The target is a helix-turn-helix transcriptional regulator from Alphaproteobacteria.

Target sequence: MDEQQEIDQLSEDLYVQVEAAATMMKTLSNTARLMILCKLVEGEHSVAELEKNLDTKQPNVSQQLARLRMEGYVRTRRDGRTIHYSLADERVAAVIRNLHKTFCPR

Starting minibinder sequence: SAAAMRKLAKSGLSPAEKIAAIFGELADVFEEAARSPDDDKILDSIRQEMAGLAELQSAEKSESPKELLDFFLGALSLLESIVEERKAAKQ

All structures here are computed, so every effect on binding is a prediction, not a measurement.

In trial 1, the binder carrying A20→L and A27→M is predicted to fall far short of the running best, the starting design. Both alanines sit in binder helix 2, A20 against target S29 and N30, and A27 against target M25 and K26. The variant has no reliable docked structure, and the blame can't be assigned to either substitution.

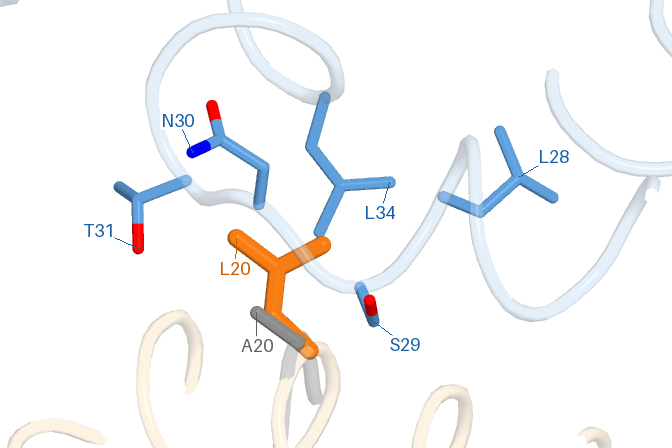
A20→L laid onto the earlier pose, with the old side chain gray, the new one orange, and target L28, S29, N30, T31 and L34 blue. Only one of the repeated predictions is pictured each time, with dashes for its possible hydrogen bonds; a bond that most other predictions lack is treated as absent in the text.

For trial 2, modeling suggests that with A27→V and F71→I the binder loses much of its affinity. A27 normally meets target M25 and K26, while F71 in helix 4 rests on target V95. Branching close to the backbone could disturb either fit, but without a dependable pose that remains a guess.

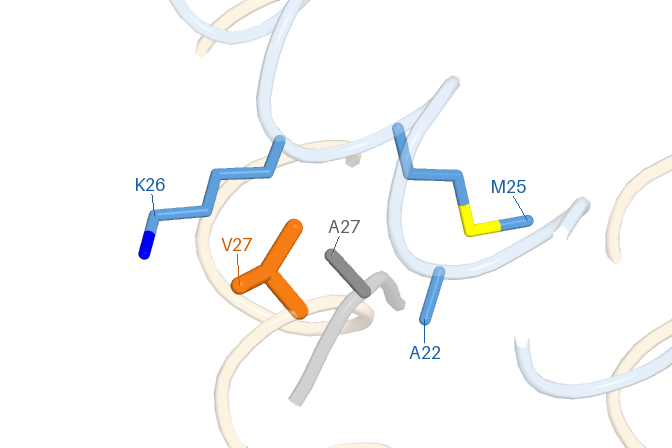
A27→V beside target A22, M25 and K26.

The computed verdict on trial 3, I19→M with A27→I, is sharply reduced binding. I19, in helix 2, originally contacts target L34 and F103, and the variant cannot be placed with confidence. A second failure with a β-branched residue at 27 hints that this shape is awkward there, though both came with another substitution.

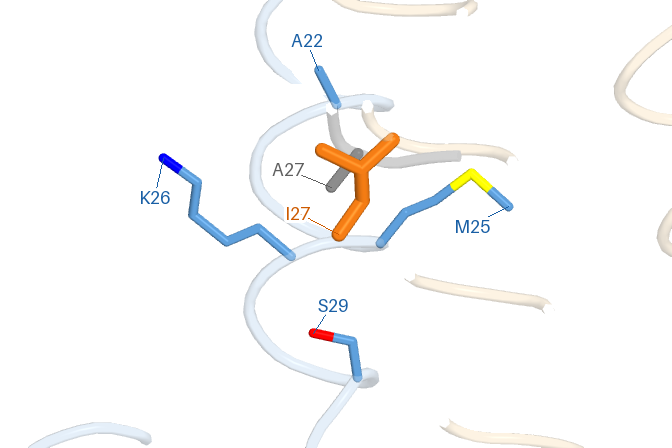
A27→I beside target A22, M25, K26 and S29.

For predicted binding, E17→Q with D28→E in trial 4 is neutral. In helix 2, position 17 only grazes target T31 with or without its charge, and neither acid at 28 holds a steady contact. Binder F23 picks up target V95 without evident benefit, and the starting design stays.

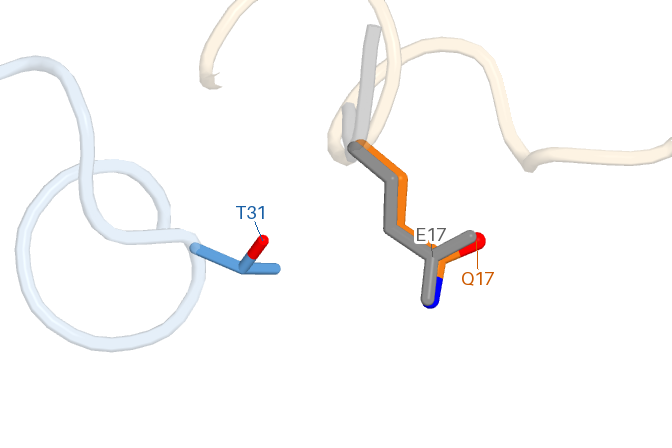
E17→Q near target T31.

Trial 5 assesses A20→L alone, and the modeled binder badly underperforms the running best. No convincing complex emerges, so this substitution would suffice to explain trial 1. The alanine's methyl group probably lies so close to the target's S29–N30 loop that leucine has no room.

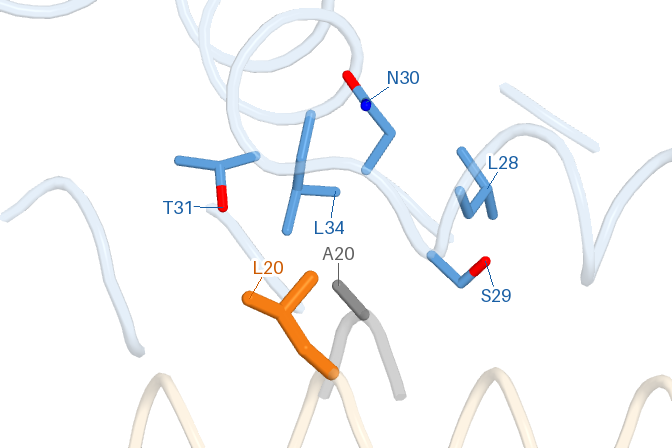
A20→L with target L28, S29, N30, T31 and L34.

The A34→V variant of trial 6, modeled with the target, seems no different as a binder and is not kept. Alanine and valine at this helix 2 position both touch target Y15, V18 and E19, so the extra carbons fit but find no new partner.

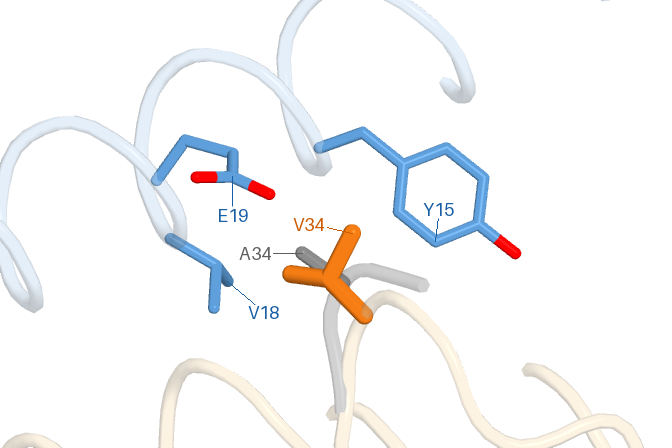
A34→V with target Y15, V18 and E19.

Carrying A20→Y, the trial 7 binder is expected to bind far more weakly than the running best. As with leucine, the fit against target S29 and N30 gives way to an uncertain pose. An aliphatic and an aromatic replacement both fail, which points to size as the problem.

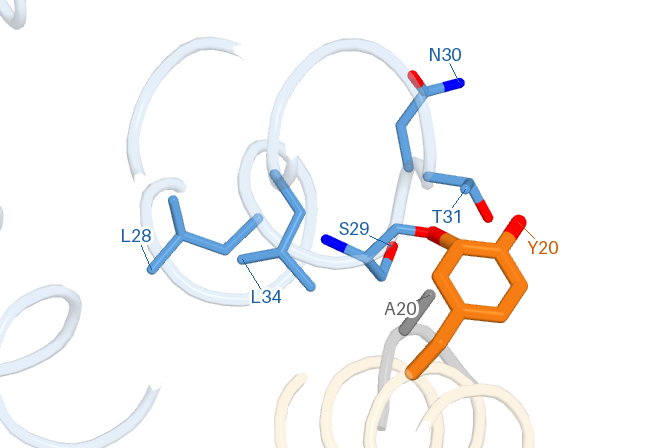
A20→Y with target L28, S29, N30, T31 and L34.

Modeling of trial 8 suggests that upon F23→Y the binder loses affinity. F23 reaches from helix 2 into a largely nonpolar patch of target M25, L28, S29 and L34. Tyrosine keeps the first three but loses L34, perhaps because its hydroxyl is costly to bury and shifts the ring. A new hydrogen bond and packing between binder R86 and target Y15 do not compensate.

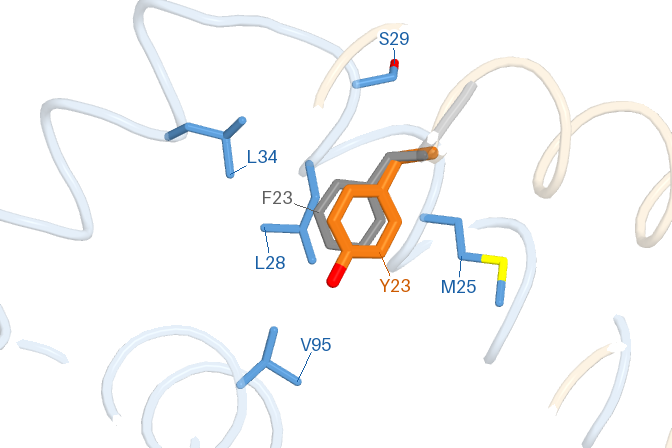
F23→Y among target M25, L28, S29, L34 and V95.

In trial 9, the verdict on F30→P with R86→M is a large drop in predicted binding, with no trustworthy pose. F30 in helix 2 covers target V18, A21, A22 and M25, whereas R86 in helix 4 has no stable partner. Proline is the likelier culprit, since it removes the ring and disrupts helical hydrogen bonding, but it isn't tested alone.

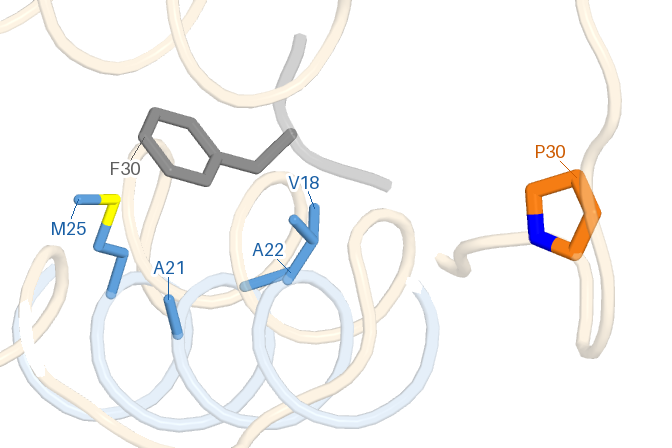
F30→P laid onto the earlier pose, with target V18, A21, A22 and M25.

For binding to the target, P65→L in trial 10 is predicted to be beneficial, and it enters the running best. Both residues merely brush target T102, so the contacts don't explain the gain. One possibility is that leucine alters the backbone preferences of helix 4 helpfully.

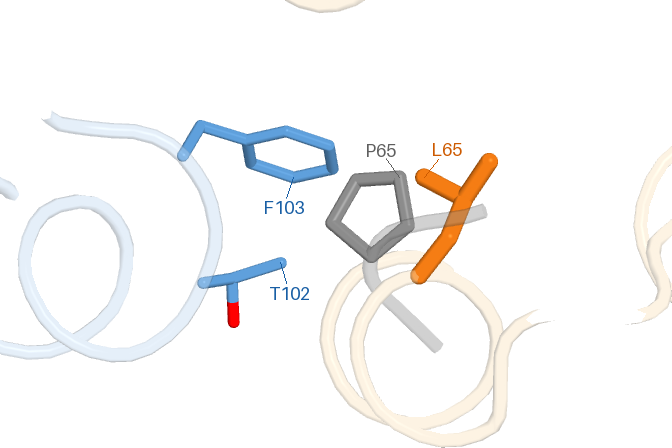
P65→L near target T102 and F103.

Trial 11 assesses A34→R with L79→A, and the computed result is far below the running best. A34 in helix 2 and L79 in helix 4 both lean on target V18, and the variant finds no reliable placement. Arginine may crowd that spot, alanine may leave a hydrophobic gap, or both.

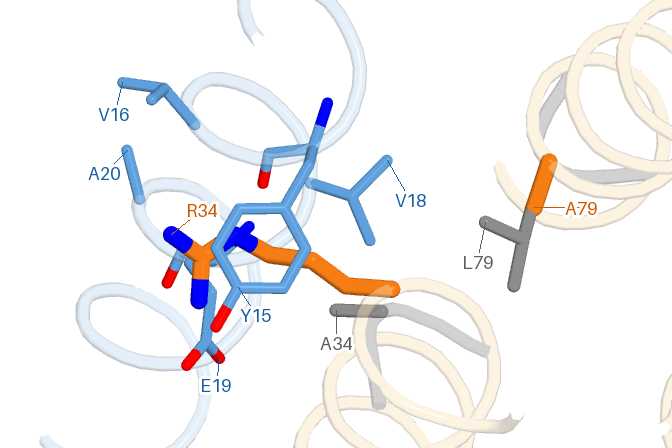
A34→R and L79→A laid onto the earlier pose, near target Y15, V18 and E19.

Modeled in complex, the trial 12 variant with P15→I and E31→Q appears to be a stronger binder, and both helix 2 substitutions carry forward. Isoleucine keeps proline's contact with target F103. E31 forms a salt bridge with target K26 but also sits near the negatively charged target E19, while glutamine only skims target E19 and A22. Relief of that repulsion may outweigh the lost bridge, or isoleucine may pack better; the pair doesn't separate them.

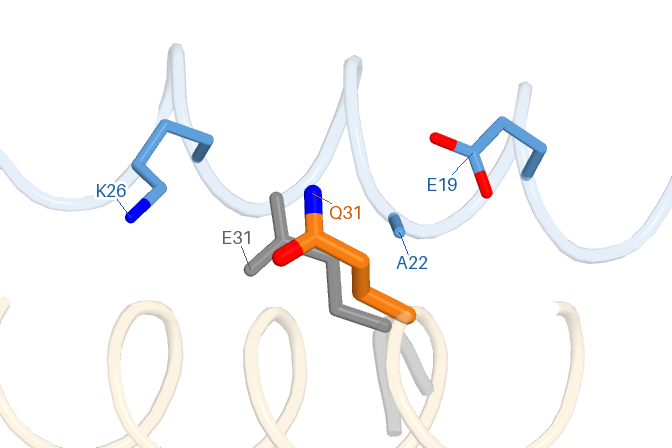
E31→Q with target E19, A22 and K26.

With A34→N and I82→W, the trial 13 binder roughly matches the running best in predicted binding, so neither is adopted. Where alanine simply touches target V18 and E19, asparagine hydrogen-bonds to E19 and the Y15 backbone. In helix 4, tryptophan extends isoleucine's contact with target L14 to Y15 and V18. The added contacts bring no net gain, possibly because burying polar groups costs them their bonds to water.

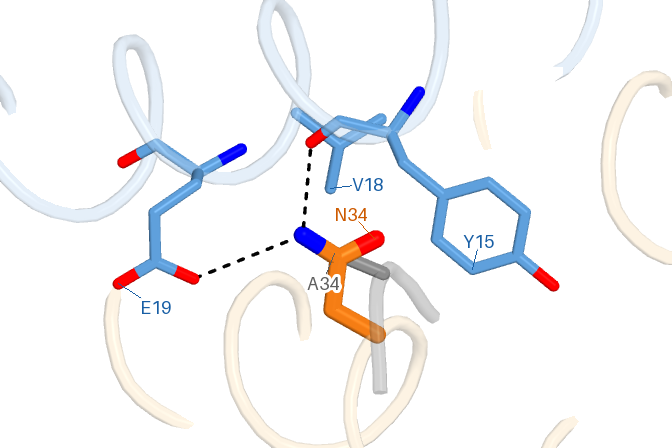
A34→N with target Y15, V18 and E19.

In trial 14, modeling suggests that the binder retains its affinity upon E67→R, leaving the running best unchanged. This helix 4 glutamate is only marginally in touch with target T102, and arginine has no lasting contact, although binder L68 now reaches T102. Charge seems unimportant at this peripheral site.

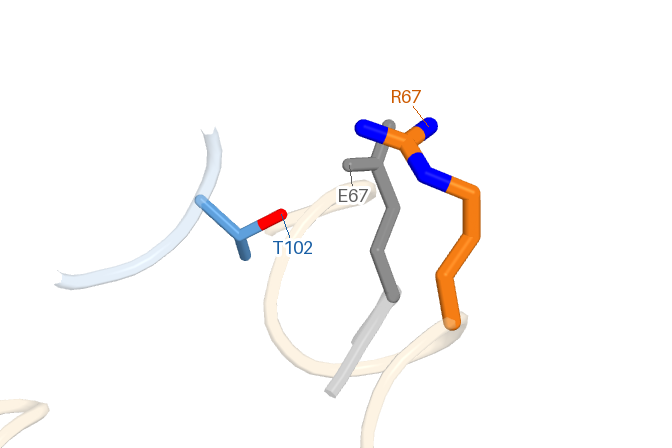
E67→R near target T102.

The predicted verdict on trial 15, F23→W with L79→F, is greatly reduced binding. F23 by now nestles among target M25, L28, S29, L34 and L99, and L79 lies against target V18. Either enlargement could overfill its site, but the variant's pose is too uncertain to say which.

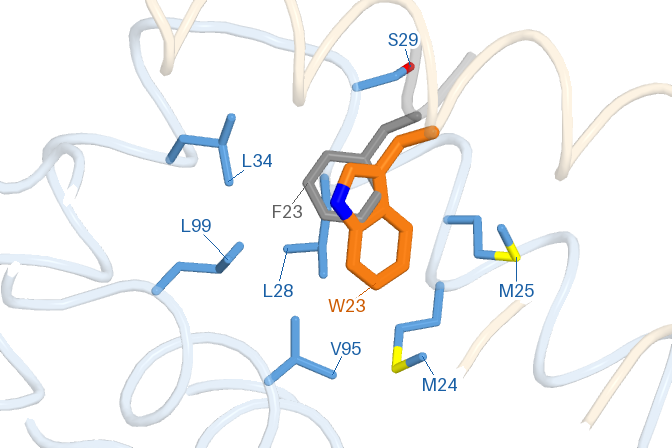
F23→W among target M25, L28, S29, L34, V95 and L99.

For computed binding, L56→M with L68→A in trial 16 is beneficial, and both join the running best. Position 56, in helix 3, has no steady target contact either way. In helix 4, L68 touches target L99 and F103, while alanine touches T102 instead. Binder I15 and I19 also gain contact with target T102, and binder S64 makes a backbone hydrogen bond to it, although binder A16 loses target F103. The smaller side chain plausibly lets this region settle around T102, but methionine could contribute through the fold.

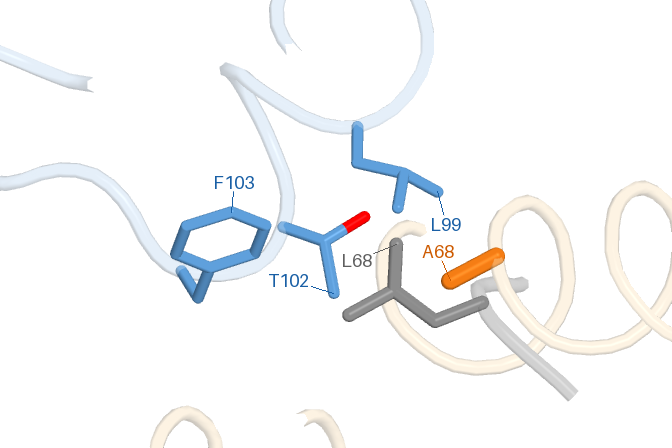
L68→A with target L99, T102 and F103.

Trial 17 assesses A27→F with A34→V; the modeled binder performs like the running best, and neither is retained. Phenylalanine adds target A22 to M25 and K26, and valine adds target Y15. Meanwhile binder F23 loses target L34, binder R86 loses target Y15, and binder R35 loses its salt bridge to target E19. Gains and losses may cancel. Position 27 evidently can hold a large residue, so bulk there is a poor explanation for trials 2 and 3.

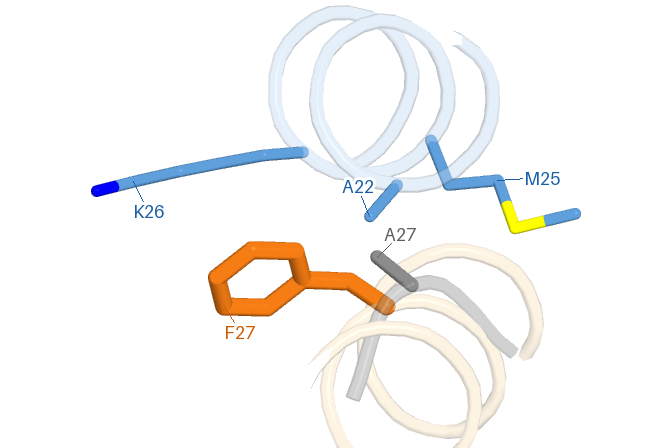
A27→F beside target A22, M25 and K26.

The trial 18 variant, F30→I with L79→H, looks like a weaker binder in the model. Isoleucine keeps target V18, A22 and M25 but misses A21, which the ring reaches. Histidine still meets target V18, though it is a more polar partner than leucine. Binder I19, F23 and R86 also shed contacts, while binder A34 gains target Y15 and binder D28 forms a salt bridge with target K26. Poorer hydrophobic coverage from either substitution is a reasonable reading.

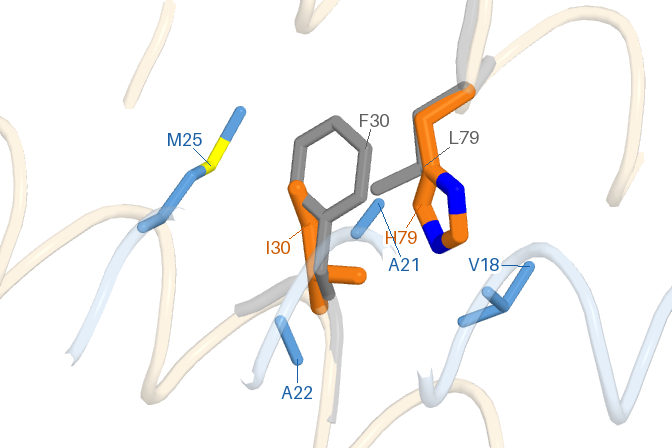
F30→I and L79→H with target V18, A21, A22 and M25.

In trial 19, the binder carrying A27→G is predicted to be about level with the running best, which stays in place. Without the methyl group, packing against target M25 and K26 fades to a light touch, and binder F23 loses target L34. Target K26 instead gains a salt bridge from binder D28 and a hydrogen bond from binder Q31, which may make up the difference.

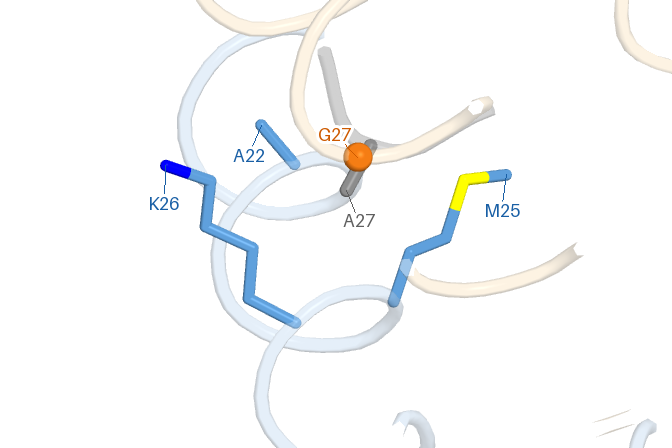
A27→G beside target A22, M25 and K26.

The overall best is the trial 16 design, carrying P15→I, E31→Q, L56→M, P65→L and L68→A. It is predicted to bind far better than the start, with a confidently modeled interface.

Final sequence: SAAAMRKLAKSGLSIAEKIAAIFGELADVFQEAARSPDDDKILDSIRQEMAGLAEMQSAEKSESLKEALDFFLGALSLLESIVEERKAAKQ

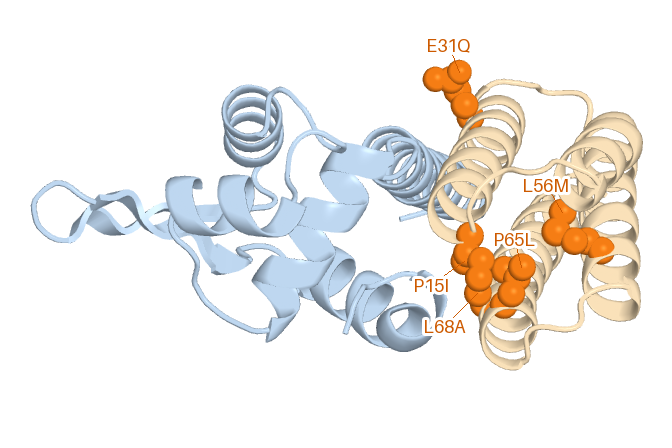
The final complex, with the target pale blue, the binder pale orange, and side chains that differ from the start as orange spheres.

The predictions favor a mostly hydrophobic face built from binder helices 2 and 4. At its center are phenylalanine at 23, against target M25, L28, S29, L34, V95 and L99, and phenylalanine at 30, across target V18, A21, A22 and M25. Alanine suits position 20 beside the target's S29–N30 loop, and aliphatic L79 and I82 cover target V18. Around target T102, the favored combination is binder I15, I19, L65 and a small A68, plus the S64 backbone hydrogen bond, with F71 nearby on target V95, N98 and L99. The best design also has neutral glutamine at 31, near target E19.

The models disfavor bulk at binder position 20 and tyrosine at 23. On the weaker evidence of paired substitutions, they also disfavor tryptophan at 23, β-branching at 27, and replacing F30 or L79. Positions 17, 28 and 67 tolerate the polar swaps tried, and extra contacts at 27, 34 and 82 bring no predicted gain.